The starting design was a 122-residue nanobody, modelled against cytochrome c oxidase subunit II from Pseudomonadota. It lay across the target's strands, with CDR2 reaching a helix and CDR3 a loop.

Target: MSNQSERIEASRTRITKLVFPHDTNPIGTLYGGTALHWMDEVAFLTATRYARCQVVTVSMDRVDFKVPIPQGAIVELIGEVERVGRTSMVVRVQILMENAETGEQKLAIEGRLVMVAVDESMEPTPIV

Starting nanobody: QVQLQESGGGLVQAGGSLRLSCAVSGSDLKFLFAGWYRQAPGKQREFVASIGLLRFEYYRDSVKGRFTISRDNAKNTVYLQMNSLKPEDTAVYYCNAFVFNEDEGDEAKSYWGQGTQVTVSS

Here is the predicted structure of the unmutated complex.
């Protein structure tokens, strides 16, 4: 039925991280810039798995920082392709904060990254 | 609409250096994937270097170690520092940016500058 739906699911990416002191600002919460870097990494992995070619990030327009993430937090980053164009993939990235004692997860950060498949000349190429 | 304007080209002896600039208008550079391409007479346009939103730099193998791409988001300008220039670097150098517009069908489009000539004499 939907090869795209199966391909989207197969490319879904999960990464678990621990928030170290050096990842945090002076008040002990995760730097926004570090979070964006992690989101870009997850989006890159997700899009690479979907397209199986070189991809680049061309847009990261809006990221919603819902809840601050403290030092020592366990976070899970989840990347999933939301839309597929001719050369582009919109990847939804979520950062979930896990309560260490209960295992409950809370959405802390969410954003959408536009990833573009490129050829050897670094020009947009169709996703086949 | 995004516009790109190159400057800094010229004539230089082999082994010399040049710095190309690309002024971006109509969009904030910090939201763009931008780079440099070049085209020598009678040849296809080829990739030189690009720089992404979060510090990833990409280089053609033949320029790696000699050329450095950079961006200054406050000046909305992309730079290409070209050192140890060789005659085979002679070309018109074009600035490029990818612009994604969800209102125009979720398409990433390339925008190009007019080009600046670099000539490296032996």

Numbering is sequential along each chain, without an antibody scheme. All structures and binding effects here were computed, and none was measured in a laboratory.

The binder's F33, Y58 and F98 gathered around the target's V56, with F33 and F98 also covering V58. The target's M122 lay against F33, F47 and Y58, and its backbone hydrogen-bonded to framework Y37. In CDR2, L53 rested on target residues 58–60, and L54 on H37, D40 and M60. In CDR3, F100 met the target's V114, while D106 formed a salt bridge with R83 and a backbone hydrogen bond to S88.

Mutations below always refer to the binder, and each variant was compared with the working design, the best one up to that point.

## Variant 1

The S50N/L54G/D106S/E107D variant was predicted to associate far less readily than the working design. It had no reliable pose, so only the old contacts offered clues. Glycine removed the side chain that had covered the target's H37, D40 and M60, and serine removed the charge paired with R83. Either loss seemed likelier to matter than the changes at S50 and E107, which had hardly reached the target.

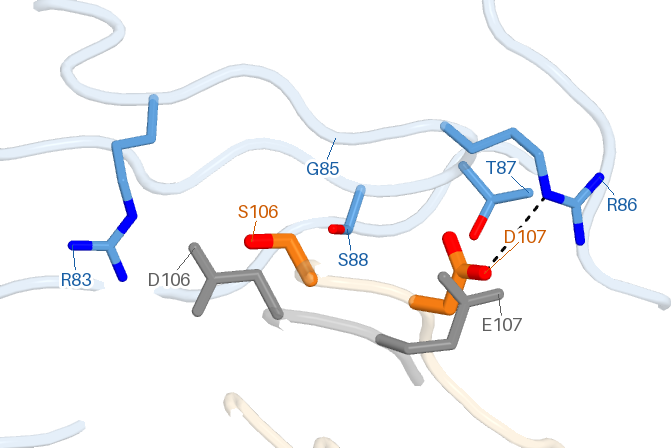
E107D and D106S near target R83, R86 and S88, with old side chains gray, new ones orange and target residues blue. In every panel, a dashed line is a polar contact in that particular model; the description keeps to bonds found in a majority of the models.

## Variant 2

The computed effect of Y58R on affinity was strongly detrimental. Tyrosine had packed against the target's V56 and M122, whereas arginine only grazed them and their neighbours. The binder's F47 also lost S121, and L54 lost H37. A flexible, charged side chain was probably a poor substitute for a ring on this hydrophobic patch.

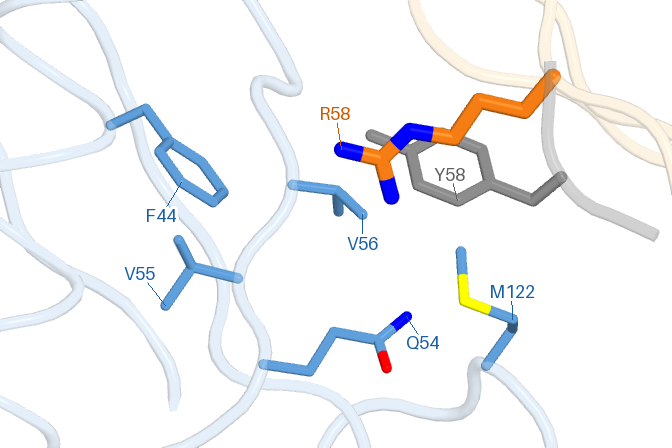
Y58R with target F44, Q54, V55, V56 and M122.

## Variant 3

Given L53E/L54I/Y58E/E102Y, the model expected greatly diminished binding and found no dependable pose. Glutamates replaced two residues that had covered largely nonpolar target surface, L53 around V58 and M60, and Y58 at V56 and M122. Burying charge there would be costly, although the accompanying mutations could also have contributed.

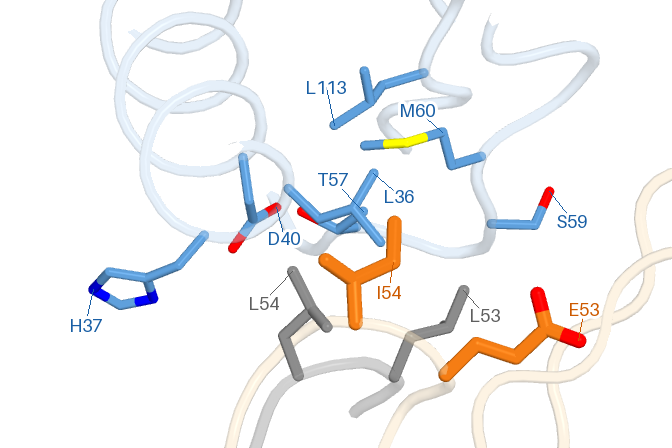
L54I and L53E near target H37, D40, S59 and M60.

## Variant 4

With L53E alone, predicted association was again much poorer, and the pose was unresolved. Leucine had lain along the target's V58, S59 and M60. A carboxylate there would have to shed water, close to the acidic D40 and D61. This mutation was enough to account for the previous result, without clearing its companions.

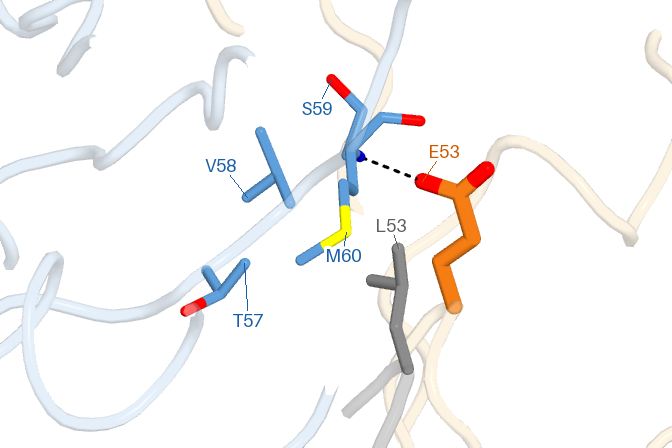
L53E beside target T57, V58, S59 and M60.

## Variant 5

No clear effect on affinity was expected from S50T/R55K/Y58F/S110V. T50 and V110 turned glancing contacts into packing on the target's M122 and P124, while position 55 still had no steady partner. F58 kept M122 but lost V56, suggesting that the tyrosine hydroxyl was dispensable. Gains by the binder's F98 and E107 came with losses at L53 and L54, and the starting sequence remained the working design.

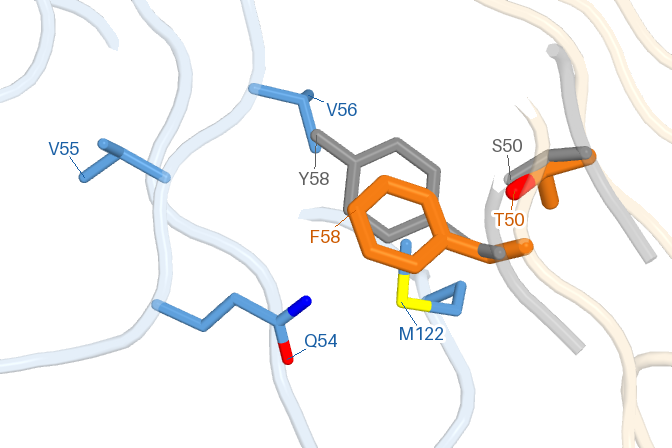
Y58F and S50T with target Q54, V55, V56 and M122.

## Variant 6

For F33Y/L53F/F98W/D106A, the model expected diminished binding. W98 extended onto the target's V116 and V118, and F53 kept M60 while trading V58 and S59 for T57. However, Y33 lost M122, and A106 kept the backbone bond to S88 but could not form the salt bridge with R83. Those losses may have outweighed the broader packing.

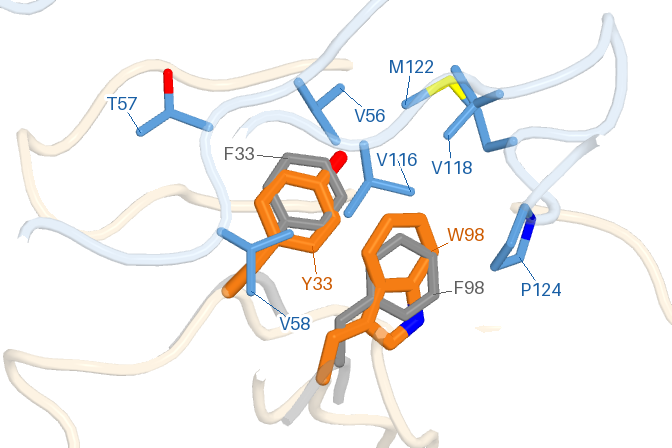
F98W and F33Y among target V56, V58, V116, V118 and M122.

## Variant 7

The F33L/S50T/L54E/F56V variant was predicted to engage the target far less readily. L33 gained a backbone hydrogen bond with the target's V58 but lost M122. E54 lay on L36 and H37, having left D40 and M60, perhaps repelled by the aspartate. T50 and V56 in the binder made little or no contact, which left the lost ring and the added charge as the likelier causes.

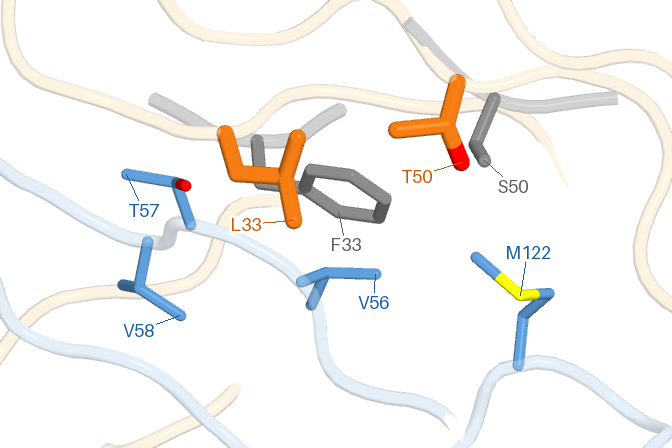
F33L and S50T with target V56, T57, V58 and M122.

## Variant 8

The predicted effect of F31L/L54I/R55F/F100W was a severe loss of affinity, with no trustworthy pose. The binder's F31 and R55 had contributed little contact, but L54 had packed on the target's helix and F100 on V114. Branching at 54 or extra bulk at 100 might have spoiled the fit.

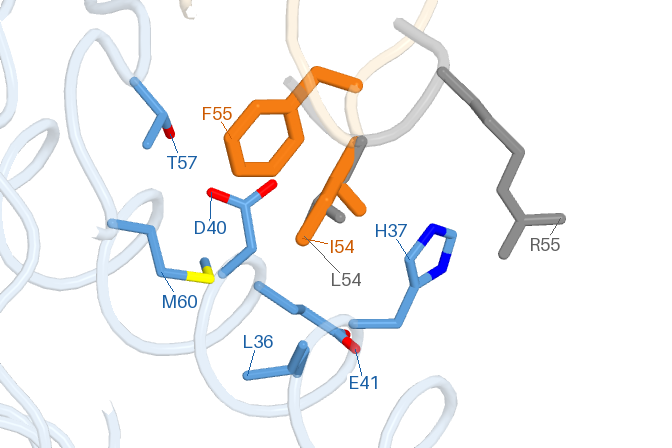
L54I and R55F, laid onto the earlier design's pose, near target H37, D40 and M60.

## Variant 9

Given S50T/L53I/R55K/D106T, the model expected much weaker binding and could not place the nanobody with confidence. S50T and R55K had been tolerated in variant 5, so suspicion fell on the other two. Isoleucine changed the shape presented to target residues 58–60, and threonine removed the charge facing R83.

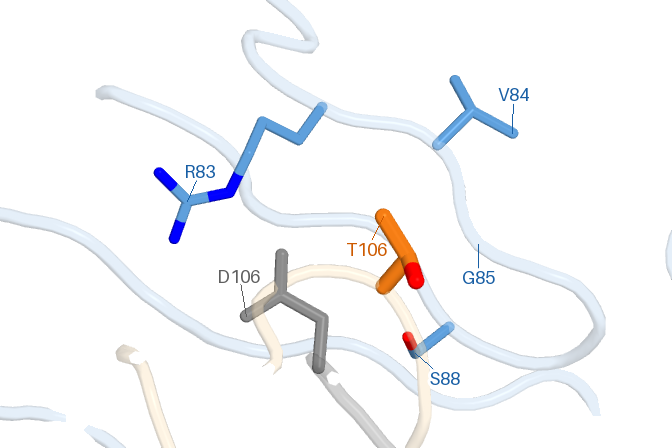
D106T beside target R83, V84, G85 and S88.

## Variant 10

The F56R variant was predicted to associate more readily, and it became the working design. Phenylalanine had only skimmed the target's D40, and arginine only skimmed F44, while the binder's A108 gained packing on V116. These contacts did not really explain the improvement, though a positive charge near D40 may have helped.

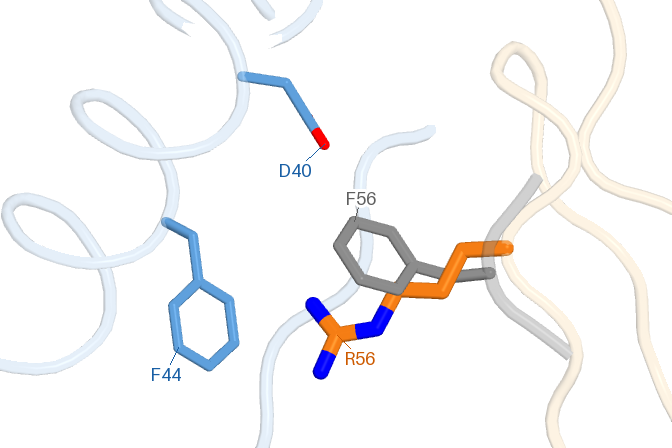
F56R with target D40 and F44.

## Variant 11

For F33T/F98M/F100L/A108E, the computed effect on affinity was heavily detrimental, and no convincing pose emerged. Three rings went at once: F33 from the target's V56, V58 and M122, F98 from V58 and P124, and F100 from S88, V90 and V114. A charge also arrived beside V116. Together these probably dismantled the hydrophobic centre of the interface.

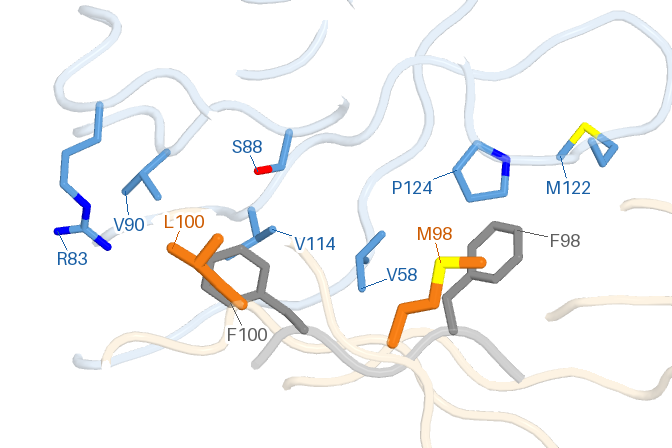
F100L and F98M near target V58, V90, V114 and P124.

## Variant 12

With F33I/L54V/D106E/E107F, the model expected sharply diminished binding and left the pose uncertain. Beta-branched residues replaced the binder's F33 and L54, both packing residues. E106 kept the charge facing the target's R83 but lengthened its reach, and F107 could not keep the salt bridge that E107 had by then formed with R86. No single cause could be separated.

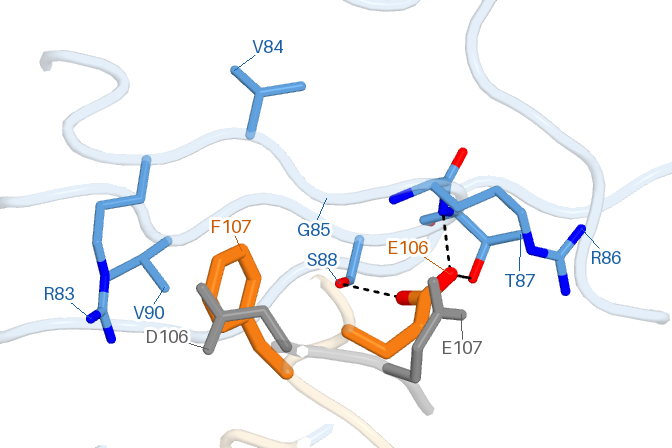
E107F and D106E near target R83, R86, T87 and S88.

## Variant 13

The L53F/F98W/G105E/A108I variant was predicted to bind more readily and became the working design, retaining R56. W98 added the target's V56, V116, V118 and M122 to V58 and P124. F53 moved from V58 and S59 to D40, T57, M60 and L113, while the binder's L54 exchanged M60 for L36. I108 stayed on V116, and E105 hardly reached G85.

The larger rings plausibly filled the surface better, but neither was tested alone. Both had appeared in variant 6, so the opposite outcome there may have reflected F33Y, D106A or the absence of R56, E105 and I108.

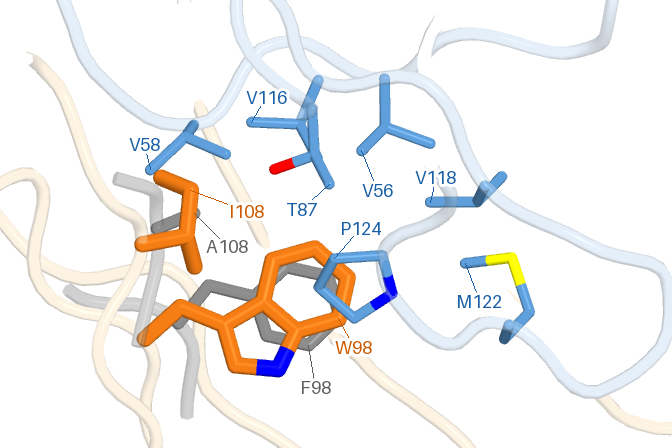
F98W and A108I with target V56, V58, V116, V118, M122 and P124.

## Variant 14

The expected effect of F33Y/F100P/D103E/D106L on affinity was detrimental. As in variant 6, Y33 lost the target's M122, and an uncharged residue at 106 kept the S88 backbone bond but gave up the R83 salt bridge. P100 held V114 and reached V58 but left S88 and V90, and position 103 had no steady contact. New packing by L106 on R83 and V90 apparently did not compensate.

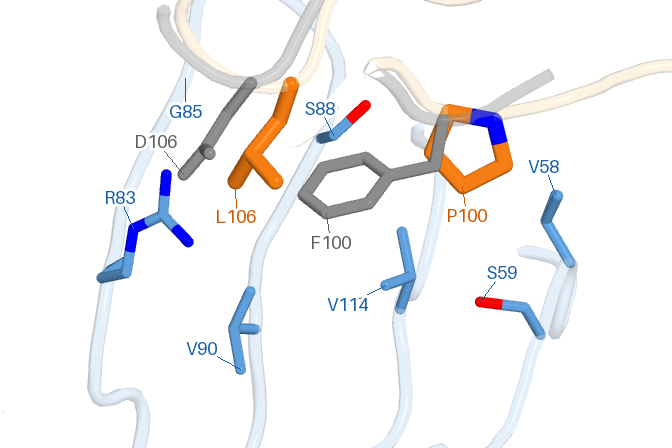
D106L and F100P with target V58, R83, S88, V90 and V114.

## Variant 15

Given G52P, the model expected weaker binding. Both glycine and proline made only marginal contact with the target's T57, but the binder's F53 lost D40 and T57, and F33 lost M122. Proline restricts the backbone, so it probably shifted the loop that positioned F53.

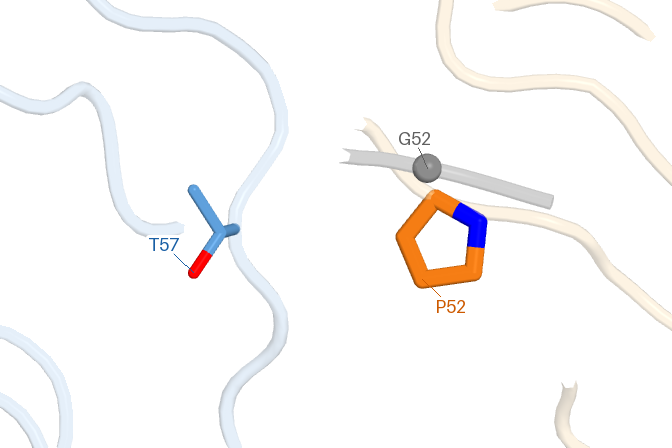
G52P next to target T57.

## Variant 16

The F31M/G52S/F53H/Y58H variant was predicted to associate less readily. H53 packed on the target's S59 and M60 but left D40, T57 and L113, and H58 kept M122 but lost V56. Smaller, more polar rings seemed to cover these surfaces less well. Positions 31 and 52 remained peripheral, yet the binder's F33 again lost M122 when G52 was replaced.

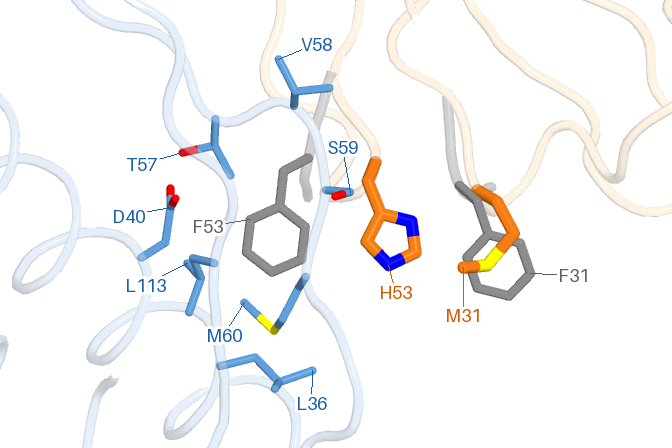
F53H and F31M near target D40, T57, S59, M60 and L113.

## Variant 17

The computed effect of G52N/F53K/F100Y/E102I was strongly detrimental. New polar contacts appeared: N52 with the backbone of the target's T57, K53 with D61, and Y100 with R83. I102 gave up a salt bridge with R83, and an unfavourable approach to D61, for packing and a backbone bond. However, position 53 abandoned D40, T57, M60 and L113, while the binder's L54 lost L36 and H37, and F33 lost M122. The polar gains apparently could not replace that packing.

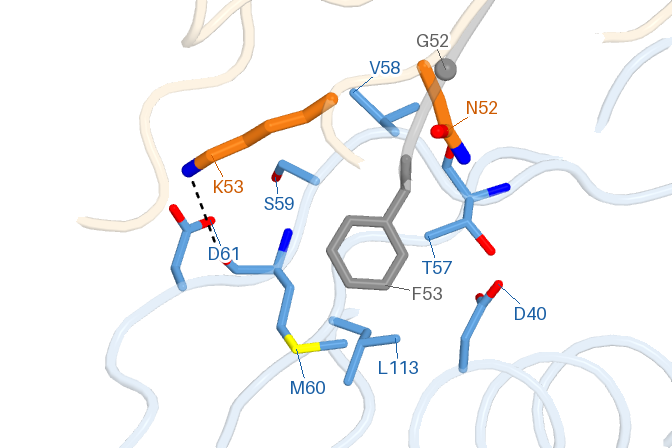
F53K and G52N with target D40, T57, M60, D61 and L113.

## What the predictions favored

The best design was variant 13, carrying L53F/F56R/F98W/G105E/A108I. Its predicted binding was far better than the start's, with a confidently modelled interface in which R56 formed a salt bridge with the target's D40.

Final nanobody: QVQLQESGGGLVQAGGSLRLSCAVSGSDLKFLFAGWYRQAPGKQREFVASIGFLRREYYRDSVKGRFTISRDNAKNTVYLQMNSLKPEDTAVYYCNAWVFNEDEEDEIKSYWGQGTQVTVSS

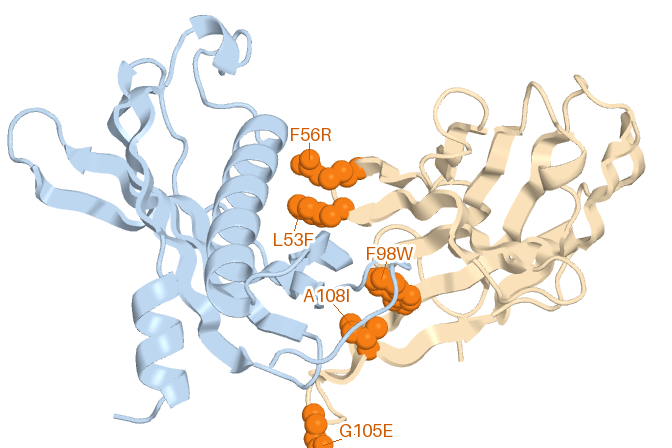
The whole final complex, with the target pale blue, the binder pale orange and side chains that differ from the start as orange spheres.

The predictions favored an aromatic centre over the target's V56, V58, V116 and M122, supplied by binder F33, W98 and a tyrosine or perhaps phenylalanine at 58. Framework Y37 and F47 held M122, and F100 covered V90 and V114. In CDR2, they favored glycine at 52, a hydrophobic ring at 53 against M60 and L113, and leucine at 54 against the helix. Around the edge they favored complementary charges, with R56 facing the target's D40, D106 facing R83 and E107 facing R86.

The clearest things to avoid, each tested alone, were glutamate at 53, arginine at 58 and proline at 52. Every variant that replaced F33, L54, F100 or D106 also had poorer predicted binding, though always alongside other mutations. Overall, the model favored close hydrophobic packing, with salt bridges added around it and never at its expense.